The target is a DUF771 domain-containing protein.

Target sequence: MIELLNLDVLNNIIDSRILMNSPQNKEDELTAWWDIEDLKRECKKGNQWCIDMLNYPPFKNELTKLKIVYYPKHNREGYSMVAKQMKQWLIENHSIIRESASIFRTS

Starting binder: SVSYEEMGEAFERAYPAQLEAKATGDDSKLKAVVREIKKSSPEDQHKYFIYILTAAKFGVKNAESEEARENYLDFAIAFAKEMNKPN

Predicted structure:
Amino acid sequence: MIELLNLDVLNNIIDSRILMNSPQNKEDELTAWWDIEDLKRECKKGNQWCIDMLNYPPFKNELTKLKIVYYPKHNREGYSMVAKQMKQWLIENHSIIRESASIFRTS
Amino acid sequence: SVSYEEMGEAFERAYPAQLEAKATGDDSKLKAVVREIKKSSPEDQHKYFIYILTAAKFGVKNAESEEARENYLDFAIAFAKEMNKPN
Repeated sequence: MIELLNLDVLNNIIDSRILMNSPQNKEDELTAWWDIEDLKRECKKGNQWCIDMLNYPPFKNELTKLKIVYYPKHNREGYSMVAKQMKQWLIENHSIIRESASIFRTS
Repeated sequence: SVSYEEMGEAFERAYPAQLEAKATGDDSKLKAVVREIKKSSPEDQHKYFIYILTAAKFGVKNAESEEARENYLDFAIAFAKEMNKPN
């Protein structure tokens, strides 16, 4: 009787419960942060392609300004990304990423 | 082949040149930047084009005022027009 009124609330409770109780592999799909391996998986591209894309200056400037990507300061430091915002940025910019790939793949 | 530094420098010259053209009606500095780009190979001209229009697109998207948004949009249009003109 109250079930339809609480559907959105129930979905939020379920999502919150999943985050709190999920195994580590499940939490990787729901995590707040991506590393370079998550980006490779999302783009279906190799490590160097993803690094080249992240370092293409118009993209780097954009992603830094929006605080979506945190670039490593040392050679052994990894990339860190806000997962939800990075996924949305990839979706919104799919066409320009594709058009720019011929430019950044060889740098 | 053109470098990121060269493409970035071209953008940094072209954008103020268009702001000047908007303010004064004199687009000679914008035309000069485009003329220099057009001396490069067709492949490098494409790299300049995509780089500079990408930077302008993000300028429009991230603009903090209506004036800044209009300036980046006007720049993107004017730059594309100049690049598309025959020499």

Every structure and binding outcome described here comes from a prediction model, and none has been measured.

What happens when the binder takes A55G, K57S and F58H together? The calculation strongly disfavors this variant and finds no reliable bound arrangement. In the parent sequence, all three sit on helix 3: A55 grazes the target's P58, K57 hydrogen-bonds to its N93, and F58 rests against its P58, F59, E62 and N93. Each swap gives up nonpolar bulk, but their effects can't be separated.

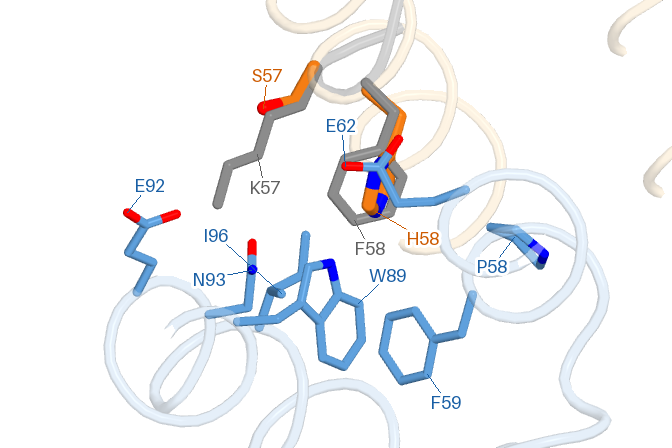
F58H and K57S, overlaid on the parent's pose near target P58, F59, E62 and N93, with old side chains gray, new ones orange and target residues blue. Dashes in these pictures mark polar contacts in a single prediction; the description keeps to bonds found in a majority of the models.

What does I50A do, also on helix 3? It is favored by the calculation and becomes the parent sequence. Isoleucine lay against the target's S100 and I103, while alanine only brushes its Y56 and I103. The binder shifts, and its N62 loses touch with target K65. Reduced contact doesn't explain a gain, but the smaller side chain may let the helix settle more comfortably.

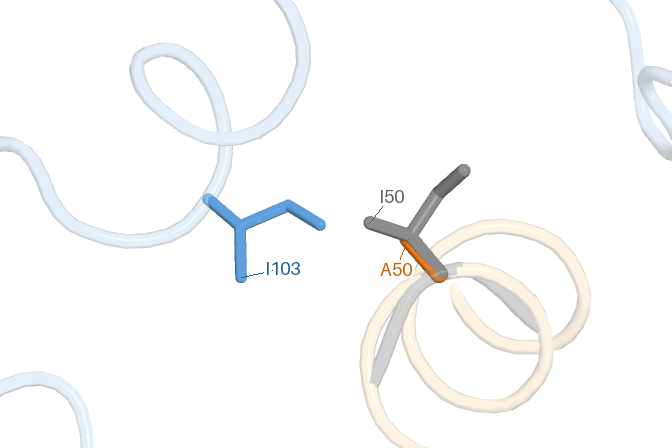
I50A beside target I103, with the old binder overlaid on the new pose.

How do A55Q, N62G and L73F fare? The calculation disfavors them. Q55 presses more fully on target P58 than alanine did. Binder N62 had a hydrogen bond to target E62, whereas glycine makes one through its backbone to target K65. On helix 4, leucine's light touch on target I13 gives way to a phenylalanine with no stable partner. Any of these could contribute.

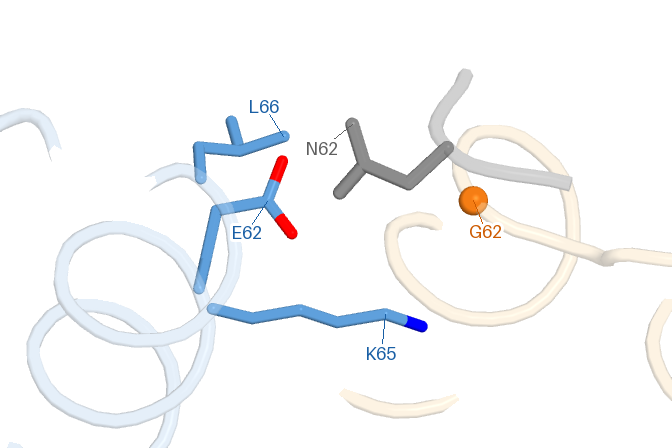
N62G near target E62, K65 and L66.

What about Y4M, F49I and M83F? This variant is strongly disfavored. On helix 1, M4 keeps tyrosine's contacts with target Y56 and P57 and adds I103 and F104. On helix 3, F49 lay against target L5 and N6, while isoleucine meets L4 instead. Position 83, on helix 4, touches target L5 either way. The contacts offer no clear explanation, though the binder does give up aromatic rings at 4 and 49.

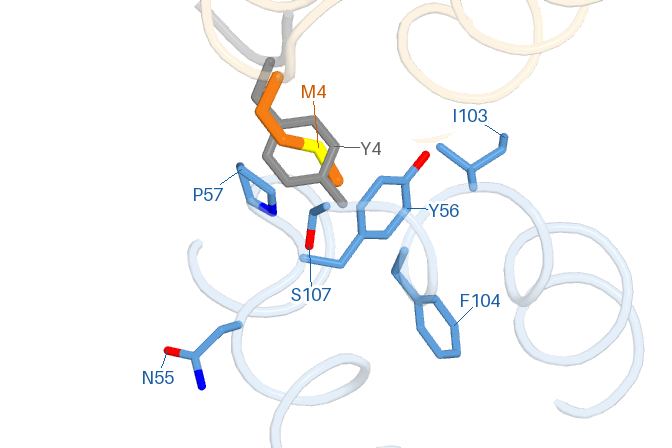
Y4M among target Y56, P57, I103 and F104.

Where do Y4H, P42L and N84D lead? The calculation weighs heavily against them and cannot place the binder with confidence. In the parent, Y4 covers target Y56 and P57, P42 on helix 3 meets target L4, and N84 on helix 4 meets target L5. A smaller, more polar ring or a new negative charge might suit these greasy partners poorly, but no swap is isolated.

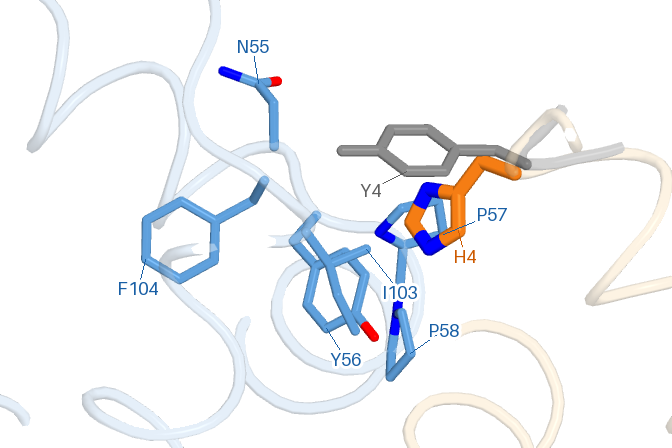
Y4H, overlaid on the parent's pose near target Y56 and P57.

How does the binder respond to F58W, A76V and I77L? They are strongly disfavored, with no dependable pose. F58 was nestled against the target's P58, F59, E62 and N93, while on helix 4, A76 sat against target I13 and I77 skimmed target L10. Tryptophan and valine both add bulk at existing contacts, so crowding is a plausible cause.

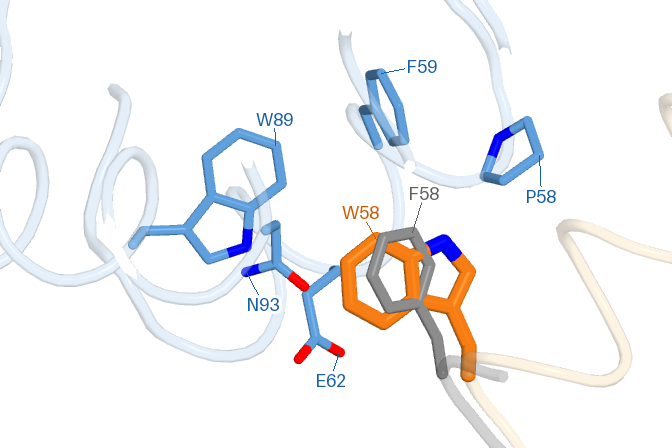
F58W near target P58, F59, E62, W89 and N93.

And P42I, Y51F and F58H? The calculation disfavors this set by a wide margin and leaves the binding arrangement uncertain. P42 had touched target L4, and Y51, on helix 3, had spanned target Y56, P57 and P58. Y51F removes only a hydroxyl, while F58H puts a more polar ring where phenylalanine met target P58 and F59. Both variants containing histidine here fare badly, though each carries other swaps.

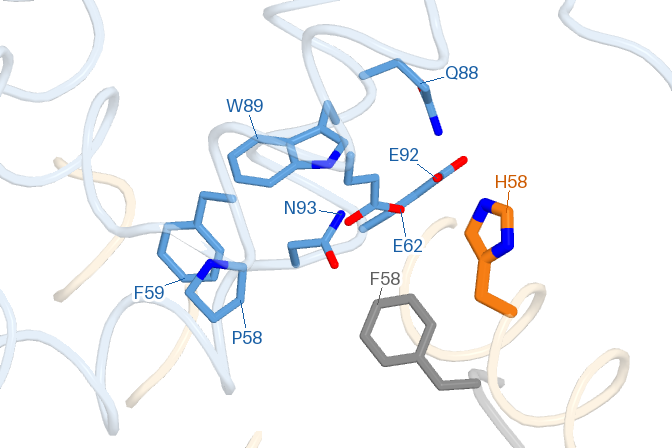
F58H near target P58, F59, E62, W89 and N93.

What does F49Y do alone? The calculation is indifferent, so the parent sequence stays. Phenylalanine leaned on the target's L5 and N6, and tyrosine holds no consistent contact. That suggests this particular interaction contributes little.

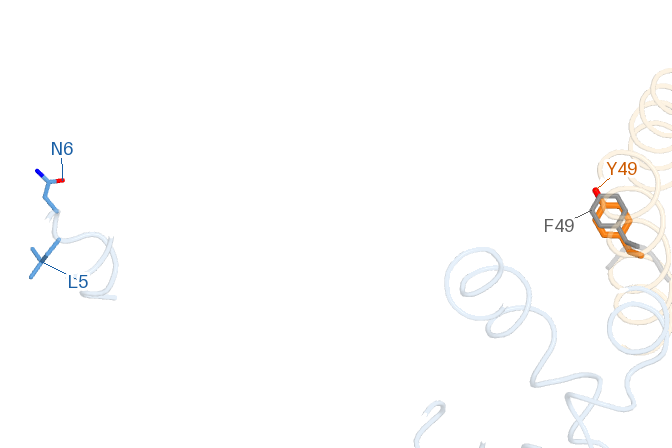
F49Y beside target L5 and N6.

What comes of A55Q by itself? It is disfavored by the calculation. Glutamine makes fuller contact with target P58 than alanine's glancing one, but a proline ring offers its amide no hydrogen-bond partner, which may be the cost. This swap could account for the earlier setback with N62G and L73F.

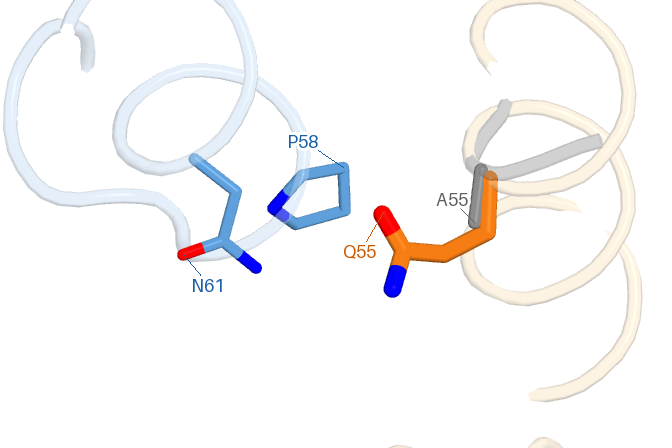
A55Q near target P58 and N61.

How much difference does T54S make? The calculation strongly disfavors it, and no trustworthy pose remains. Threonine, on helix 3, fits against the target's P58, F59 and I96. Serine keeps the hydroxyl and lacks only a methyl group, so that methyl probably fills an important space in this hydrophobic patch.

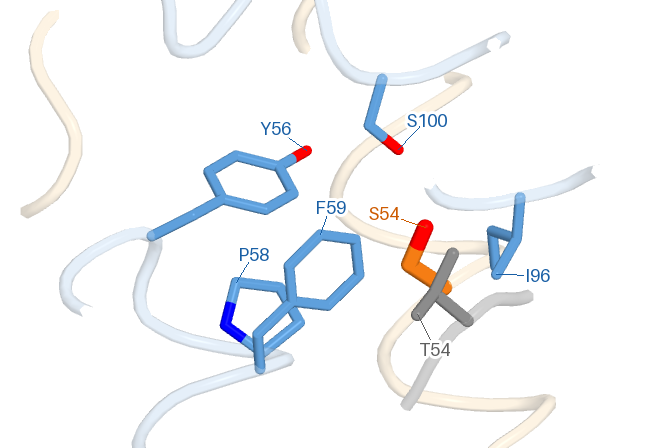
T54S among target P58, F59 and I96.

What follows from combining F49Y, K57Y and L73F? This variant is favored, and all three swaps enter the parent sequence. Y49 retains phenylalanine's contacts with target L5 and N6. K57, which in the parent lay against target I13, becomes a tyrosine that touches N12, I13 and I96 and hydrogen-bonds to N93. F73 extends leucine's faint contact with target I13 across I13, I14 and R17, while binder T54 loses target I96.

Tyrosine's ring suits the isoleucines, and its hydroxyl suits a polar neighbor. Since F49Y was neutral alone, positions 57 and 73 are the likelier sources of the gain. They may cooperate, as F73 found no stable partner in the earlier variant that kept K57.

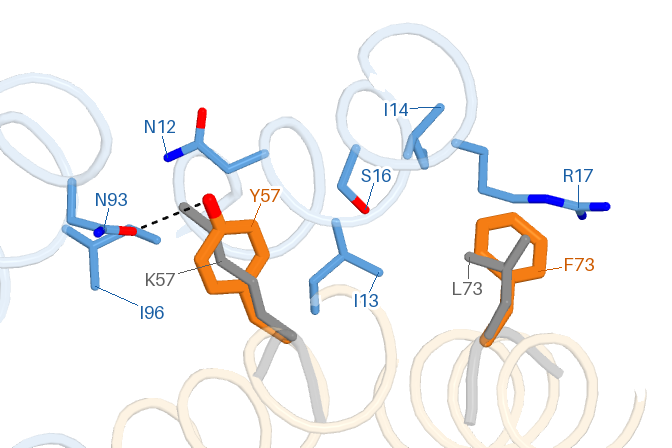
K57Y and L73F near target N12, I13, I14, R17, N93 and I96.

How are Y4M, V60K and N62P received? The calculation strongly disfavors them. M4 again adds target I103 and F104 to Y56 and P57. On helix 3, lysine loses valine's slight contact with target I13 and S16, and proline loses asparagine's hydrogen bond to target E62. The binder moves, separating its L53, Y57 and F73 from the target's V9, N12 and I13, respectively. Proline may distort the helix, but the other swaps remain suspects.

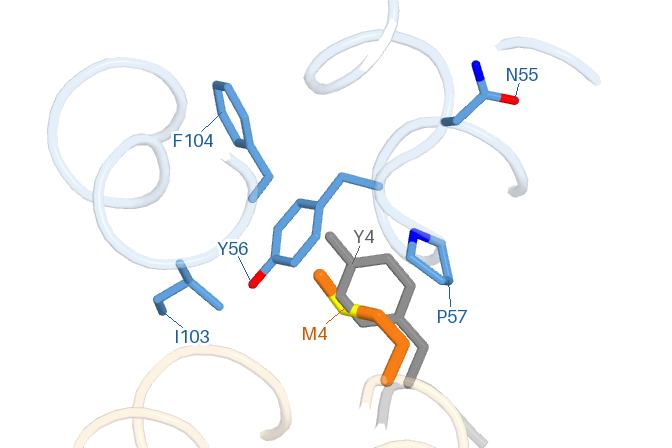
Y4M near target Y56, P57, I103 and F104.

What is the effect of F58M? It is heavily disfavored by the calculation. In this parent, phenylalanine touches the target's P58, F59, E62, W89 and N93, and methionine keeps only F59 and E62. Binder T54 regains target I96, but Y57 loses target N12, and F73 and A76 lose target I13. A flexible chain apparently cannot replace the flat ring, which may also hold neighboring contacts in position.

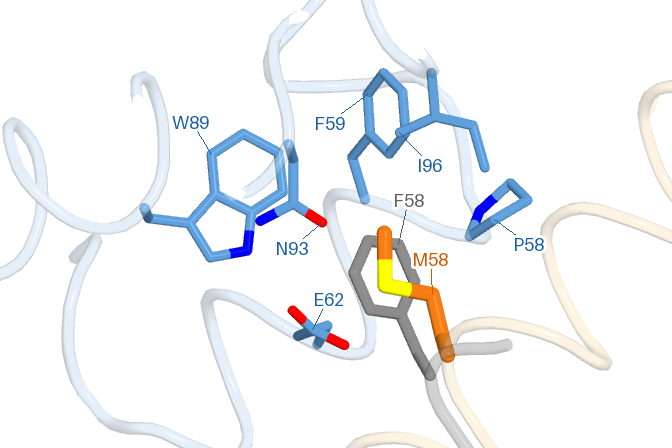
F58M among target P58, F59, E62, W89 and N93.

Does L30F change anything? The calculation neither favors nor disfavors it, and leucine stays. Neither side chain at this helix 2 position has lasting contact with the target, which probably explains the tie.

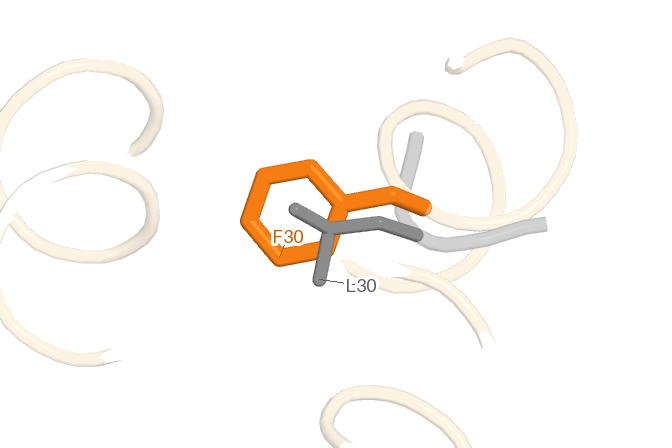
L30F, with no target residue close enough to be drawn.

What about M83L? The variant comes out about level with the parent sequence and is not kept. Position 83 met target L5 in an earlier parent, but here neither methionine nor leucine reliably touches the target, so little seems to be at stake.

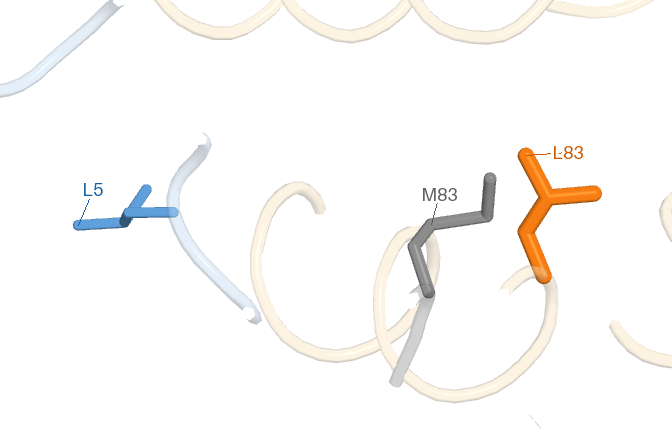
M83L near target L5.

How does A55L fare? The calculation shows no real preference, and alanine remains. Leucine sits more firmly against target P58, while binder T54 loses target F59, so the changes may offset each other. Because leucine is tolerated, glutamine's penalty here more likely reflects polarity than size alone.

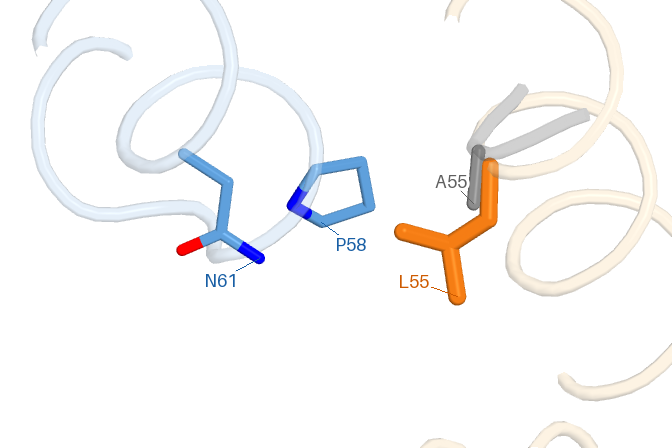
A55L near target P58 and N61.

The best design overall carries F49Y, I50A, K57Y and L73F. The calculation strongly favors it over the starting binder and models its interface with confidence.

Final binder: SVSYEEMGEAFERAYPAQLEAKATGDDSKLKAVVREIKKSSPEDQHKYYAYILTAAYFGVKNAESEEARENYFDFAIAFAKEMNKPN

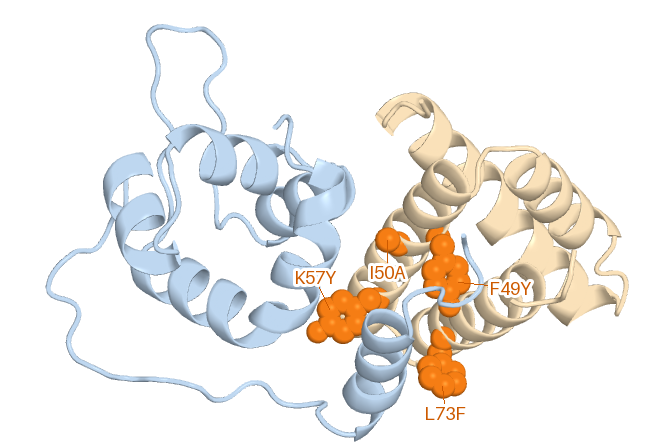
The final complex, with the target pale blue, the binder pale orange and side chains that differ from the start as orange spheres.

Against this target, the predictions favor a binder whose helix 3 fits closely over the target's P58 and F59. The best evidence is for threonine at binder position 54 and phenylalanine at 58, since T54S and F58M each carry a large predicted cost alone. Binder Y4 and Y51 cover the adjoining target Y56 and P57, though they were only changed in combinations.

The predictions also favor a small alanine at binder position 50 and, as a pair, tyrosine at 57 and phenylalanine at 73 around target I13, with the tyrosine hydrogen-bonding to target N93. Nonpolar L53, A76 and A80 on the binder meet target V9, I13 and L10. Polar contacts complete the modelled interface: binder K61 and E70 form salt bridges with target E92 and R17, and binder N62 hydrogen-bonds to target E62.

The calculation tolerates phenylalanine or tyrosine at binder position 49, alanine or leucine at 55, and the hydrophobic swaps tried at 30 and 83. It argues against glutamine at 55, serine at 54 and methionine at 58, and, less conclusively, against histidine or tryptophan at 58 and replacing Y4.